Student: The target is an ASCH domain-containing protein from Candidatus Thermoplasmatota.

Target sequence: MRLDFSREFVDLILRGRKRSTLRLGPKPLFPGLVVELTTGGRRFGRALVREVRFLLWSEVTEEIARMDGFGSRAELEEALERIYGRRPRNGDFFTLIVFELL

Starting nanobody, numbered sequentially: QVQLQESGGGLVQAGGSLRLSCAASGTLLRNGGAGWYRQAPGKERELVAGITIGGDTVYADSVKGRFTISRDNAKNTVYLQMNSLKPEDTAVYYCAVFVRDLSRPGRTKTYWGQGTQVTVSS

All structures and binding effects here are computed, and none is measured.

What does G106Y do? The binder's Gly106, in CDR3, only grazes the target's Arg53, Leu55 and Glu59.

Tutor: It is predicted to impair binding. Tyr106 rests against target residues 53 to 55 and hydrogen-bonds with Arg53 and Phe54, but the binder's Pro105 loses Glu59. Fitting the ring may shift the loop, so the starting design remains the reference.

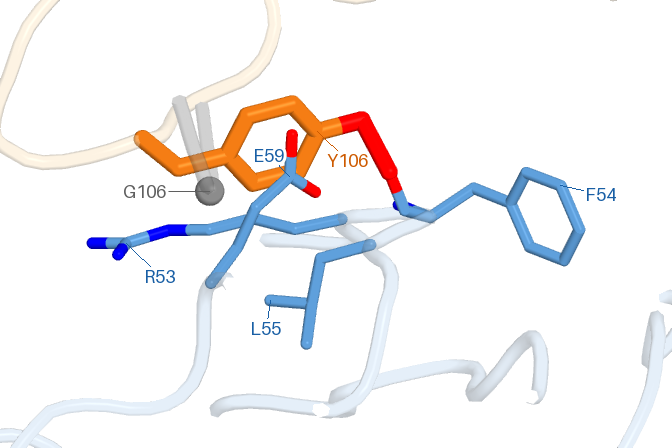
G106Y near the target's Arg53, Phe54, Leu55 and Glu59, with the old side chain gray, the new one orange and target residues blue. In every panel, a dashed line is a polar contact in that particular model; the text goes by what most predictions agree on, which may be fewer bonds.

Student: And G50E/F98I? Gly50 in CDR2 brushes the target's Phe30, while Phe98 in CDR3 lies against Phe30 and Pro31.

Tutor: The pair is predicted to be very harmful, and no reliable binding arrangement emerges. A charge beside a hydrophobic patch or the loss of an aromatic ring could each be responsible.

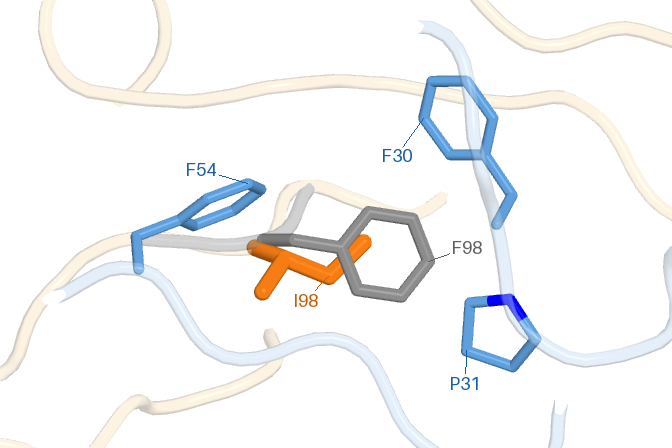
F98I laid onto the reference pose, with the target's Phe30, Pro31 and Phe54.

Student: How about G106V/R107D? Gly106 makes its light contacts, and Arg107 forms a salt bridge with the target's Glu51 while lying against the like-charged Arg53.

Tutor: This is predicted to impair binding severely, leaving the pose uncertain. Valine may strain the loop, and aspartate would face Glu51 with a like charge.

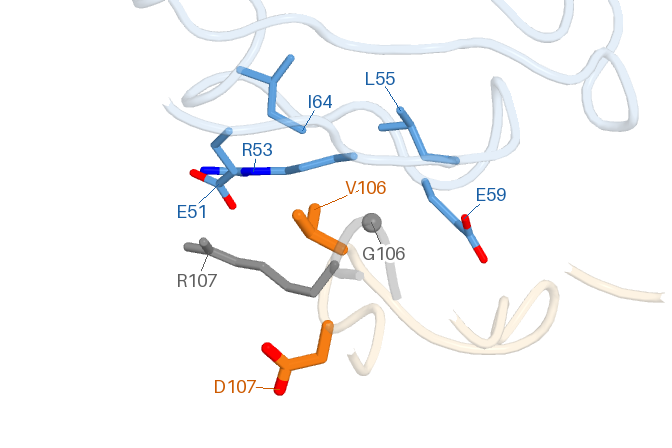
G106V/R107D overlaid on the reference pose, with the target's Glu51, Arg53, Leu55, Glu59 and Ile64.

Student: What about T57A/V58T in CDR2? Thr57 hardly reaches the target's Pro28, and Val58 sits against Phe30 and Leu33.

Tutor: That variant is predicted to improve binding and becomes the reference. Ala57 has no stable contact, while Thr58 keeps both hydrophobic partners and hydrogen-bonds to the backbone of Pro28. The binder's Gly106 gains a backbone hydrogen bond to Glu59, and its Thr52 loses Phe30. The added bonds may help, but neither substitution can be credited alone.

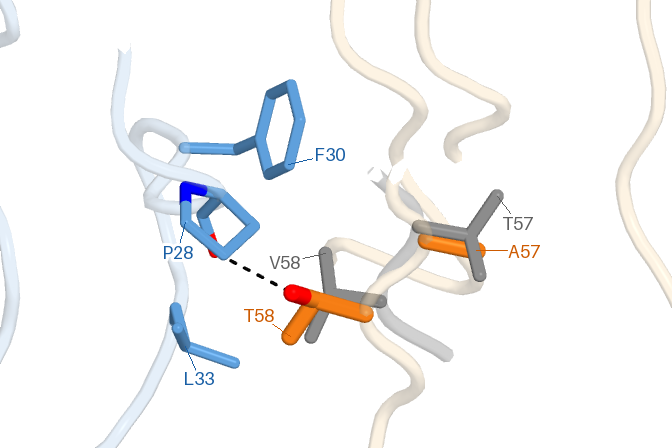
T57A/V58T with the target's Pro28, Phe30 and Leu33.

Student: What happens with I51G? Ile51 in CDR2 has just a glancing contact with the target's Phe30.

Tutor: It is predicted to be harmful. Gly51 still skims Phe30. The binder's Asp56 gains contact with Pro28, and its Arg100 gains Leu56 but loses a hydrogen bond to the Phe54 backbone. Isoleucine probably supports the nanobody's own structure.

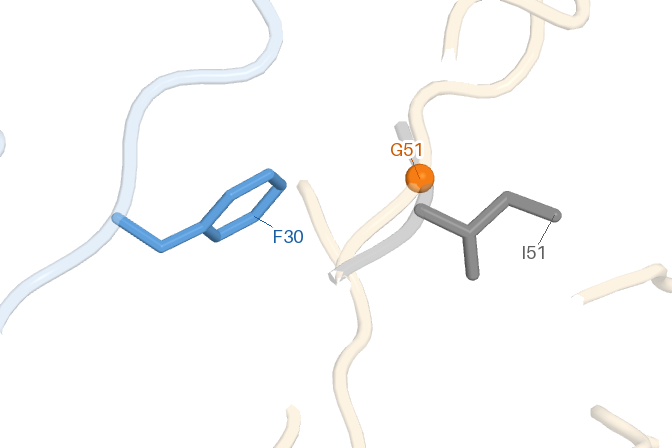
I51G beside the target's Phe30.

Student: And G50F, where glycine just brushes the target's Phe30?

Tutor: A large loss of binding is predicted, with no dependable pose. Two phenyl rings might seem a good match, but Phe30 probably needs the space that glycine leaves open.

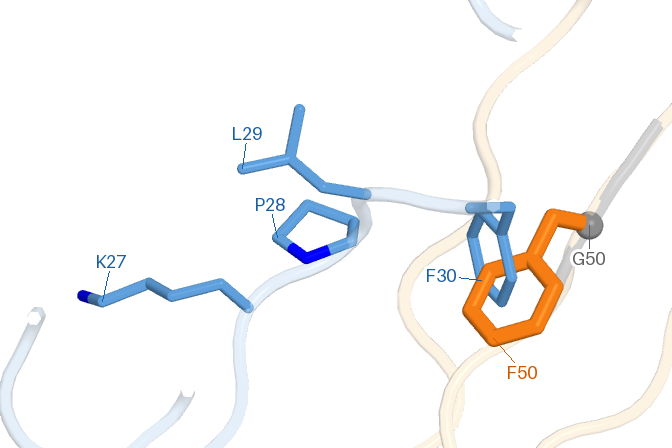
G50F placed on the reference pose, with the target's Lys27, Pro28, Leu29 and Phe30.

Student: What of Y59W/P105G? The binder's Tyr59 grazes the target's Leu33, and Pro105 leans on Glu59.

Tutor: Together they are predicted to impair binding. Trp59 remains marginal. Gly105 and Gly106 make backbone hydrogen bonds with the target's Arg53 and Phe54, respectively, but the bonds from Gly106 to Glu59 and from Thr108 to Phe54 disappear. Removing proline may loosen CDR3, though tryptophan could contribute too.

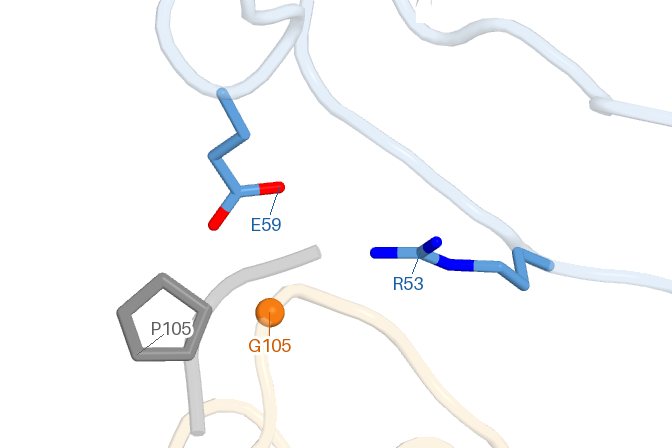
P105G with the target's Arg53 and Glu59.

Student: How does R107W fare? Arg107 pairs with the target's Glu51 and lies against Arg53.

Tutor: It is predicted to be helpful, and this variant is now the reference. Trp107 gives up the salt bridge but keeps contact with Arg53. The likely gain comes from replacing a repelling positive charge with an aromatic face, which suits an arginine partner.

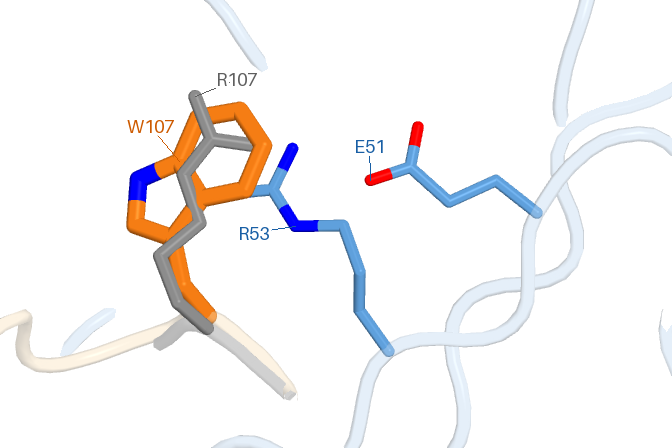
R107W with the target's Glu51 and Arg53.

Student: What does G50P do to that faint contact between Gly50 and the target's Phe30?

Tutor: It is predicted to impair binding greatly. The nanobody adopts another pose, with Pro50 against the target's Pro26, Phe54 and Phe93. Proline may distort the binder's strand, so that the original fit is lost.

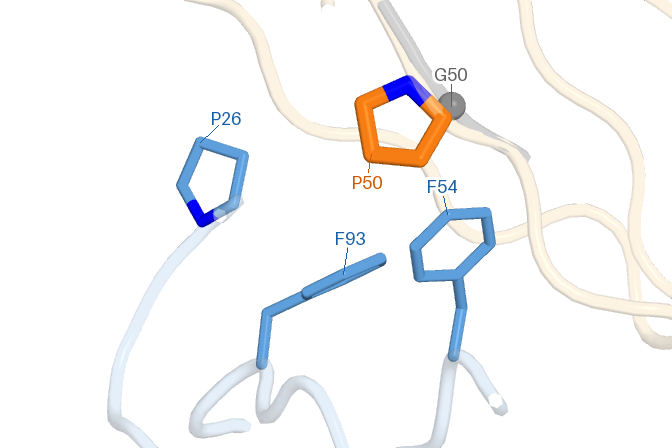
G50P with the target's Pro26, Phe54 and Phe93, the previous binder laid onto the variant's pose.

Student: And T58V/G106S? Thr58 hydrogen-bonds to the target's Pro28 and contacts Phe30 and Leu33. Gly106 now bonds through its backbone to Arg53 and Glu59.

Tutor: The combination is predicted to be very harmful. Val58 touches Pro28 and Phe30 without the hydrogen bond, and Ser106 loses both of glycine's bonds, although the binder's Thr108 gains one to Val52. Even a small side chain may upset the loop at 106, but the two effects cannot be separated.

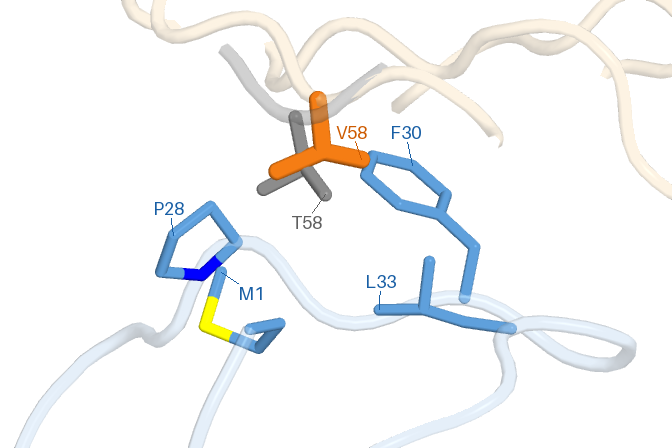
T58V with the target's Met1, Pro28, Phe30 and Leu33.

Student: What about R100S? Arg100 in CDR3 lies along the target's Phe54 and forms a salt bridge with Glu59.

Tutor: Binding is predicted to suffer badly, and no trustworthy pose is found. Serine has neither the reach nor the charge, so arginine probably serves as an anchor.

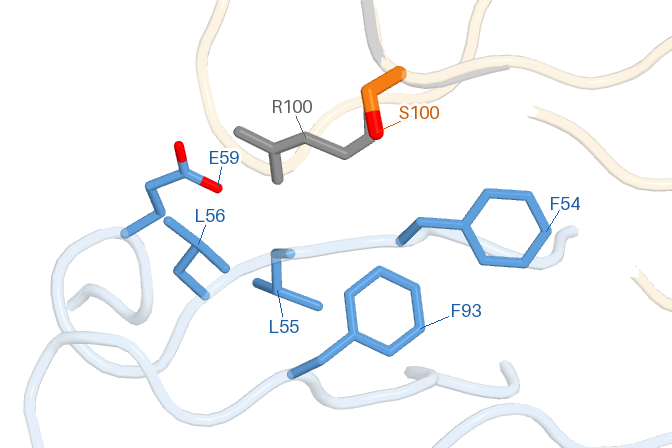
R100S overlaid on the reference pose, with the target's Phe54, Leu55, Leu56, Glu59 and Phe93.

Student: And V99W/G106W? Val99 scarcely meets the target's Phe54, and Gly106 bonds to Arg53 and Glu59.

Tutor: This variant is predicted to impair binding sharply, and its placement is unresolved. Either large ring could disturb the shape of CDR3.

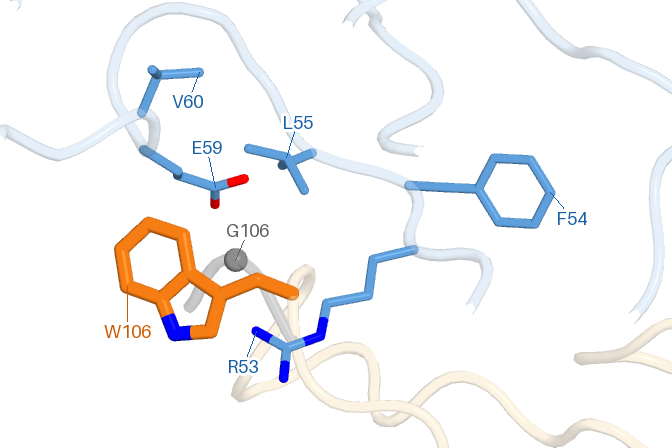
G106W with the target's Arg53, Phe54, Leu55, Glu59 and Val60.

Student: What does G106L do alone, given glycine's bonds to the target's Arg53 and Glu59?

Tutor: It is predicted to be very harmful, again without a credible pose. Tyrosine cost less in the starting design, so size alone is a poor explanation. The loop may need a backbone shape that glycine adopts most easily.

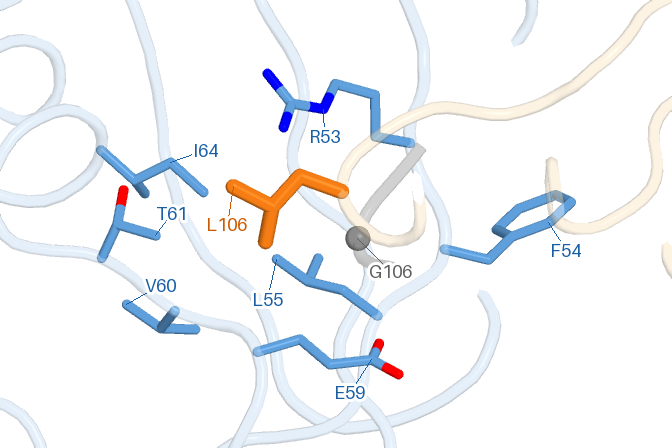
G106L laid onto the reference pose, with the target's Arg53, Phe54, Leu55, Glu59, Val60, Thr61 and Ile64.

Student: How about G33Y/T58A? Gly33 in CDR1 has no lasting target contact. Thr58 bonds to the target's Pro28 and touches Phe30 and Leu33.

Tutor: These are predicted to improve binding, and both enter the reference. Tyr33 nestles among the target's Pro26, Lys27, Phe30 and Phe54 and hydrogen-bonds to the Lys27 backbone. Ala58 keeps Phe30 and Leu33 but gives up Pro28. The binder's Thr108 gains a bond to Val52, while Phe98 loses Phe30. Tyrosine plausibly fills unused space, though its effect is not isolated.

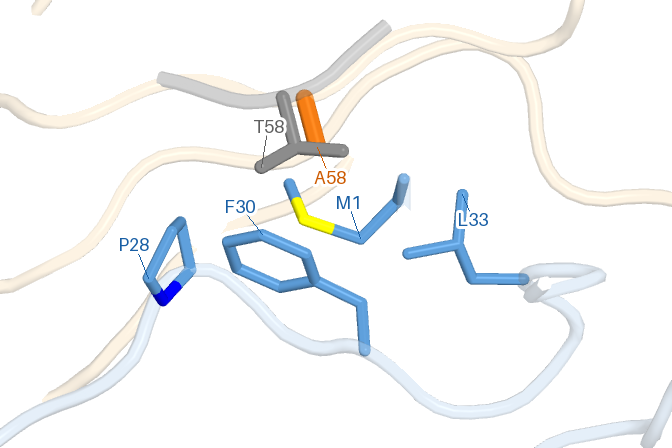
T58A with the target's Met1, Pro28, Phe30 and Leu33.

Student: And Y33N/D56S? Tyr33 has the contacts you just described, while the binder's Asp56 skims the target's Pro28 and Phe30.

Tutor: The pair is predicted to impair binding heavily. The pose changes, putting Asn33 against the target's Arg53 and Phe54, and Ser56 against Leu56. Losing the ring may be the cause, but Asp56 changes as well.

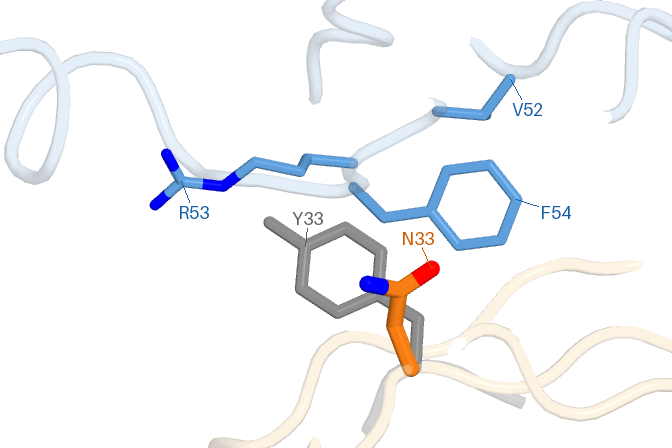
Y33N with the target's Val52, Arg53 and Phe54, the previous binder laid onto the variant's pose.

Student: What about I51R/W107M? Ile51 grazes the target's Phe30, and Trp107 rests against Arg53.

Tutor: That is predicted to be harmful. Both new residues keep those contacts and the binder's Asp56 settles against Pro28, but Gly106 loses its bond to Arg53. Methionine lacks an aromatic face, and arginine may be a poor structural substitute for isoleucine.

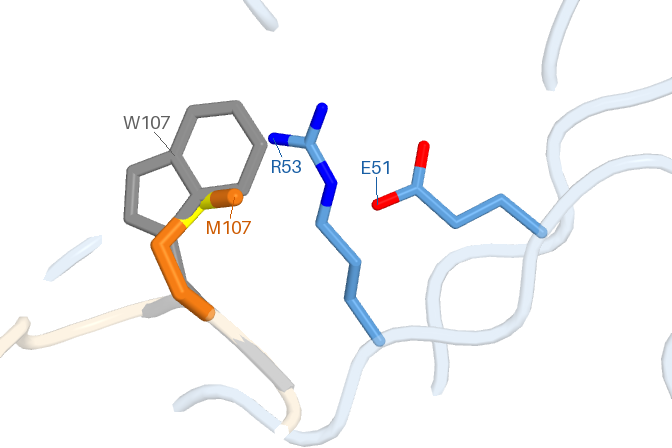
W107M with the target's Glu51 and Arg53.

Student: How does G50F/W107Q fare, with Gly50 beside the target's Phe30 and Trp107 on Arg53?

Tutor: A steep drop in binding is predicted, with no convincing pose. G50F did that by itself earlier, so this says little about glutamine.

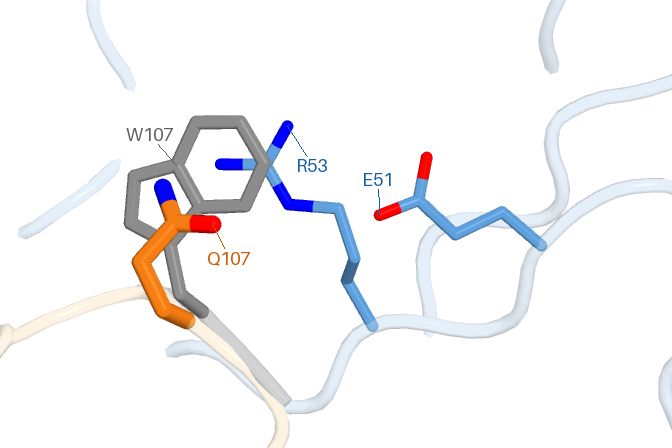
W107Q placed on the reference pose, with the target's Glu51 and Arg53.

Student: And G50P/T108Y? Gly50 brushes the target's Phe30, while Thr108 touches Phe54 and hydrogen-bonds to the backbones of Val52 and Phe54.

Tutor: This too is predicted to be very harmful, and the pose is indeterminate. Tyrosine probably cannot reproduce threonine's short-range bonds, but G50P alone could account for the result.

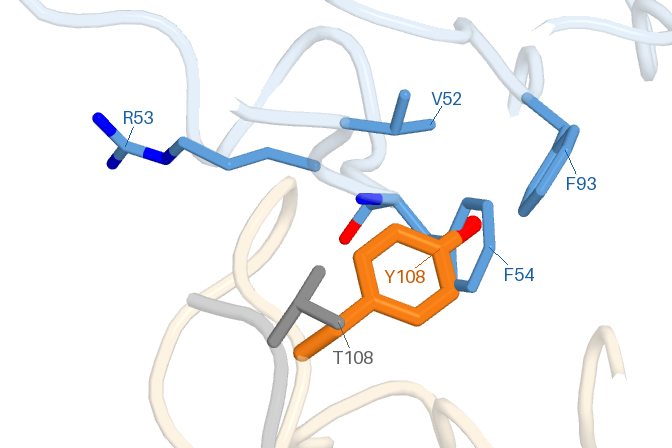
T108Y overlaid on the reference pose, with the target's Val52, Arg53, Phe54 and Phe93.

Student: Which design comes out best overall?

Tutor: The one carrying G33Y/T57A/V58A/R107W relative to the start. It is predicted to bind far better, with a confidently modelled interface.

Final sequence: QVQLQESGGGLVQAGGSLRLSCAASGTLLRNGYAGWYRQAPGKERELVAGITIGGDAAYADSVKGRFTISRDNAKNTVYLQMNSLKPEDTAVYYCAVFVRDLSRPGWTKTYWGQGTQVTVSS

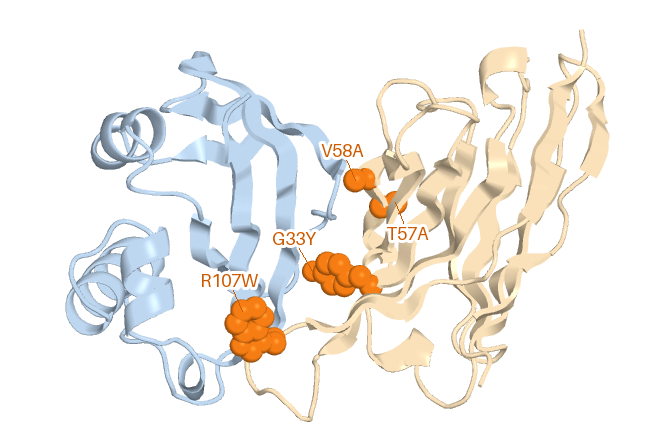
The whole final complex, with the target pale blue, the binder pale orange and side chains that differ from the start as orange spheres.

Student: So what does this target want from a binder?

Tutor: The predictions favor covering two neighboring surfaces. Around the target's Pro26 to Leu33, they favor aromatic and hydrophobic contacts from the binder's Tyr33, Phe98, Ala58 and framework Leu47, with Tyr33 and framework Tyr37 hydrogen-bonding to exposed backbone.

Along the target's Val52 to Glu59, they favor a long, positive Arg100 reaching Glu59, an aromatic Trp107 against Arg53, and a small hydroxyl-bearing Thr108 bonding to the strand's backbone. Gly106, next to Pro105, adds hydrogen bonds through its own backbone.

They disfavor replacing the binder's Gly50 or Gly106, shortening Arg100 or removing the Ile51 side chain. A residue that hardly touches the target may still be providing the space or shape that its neighbors need.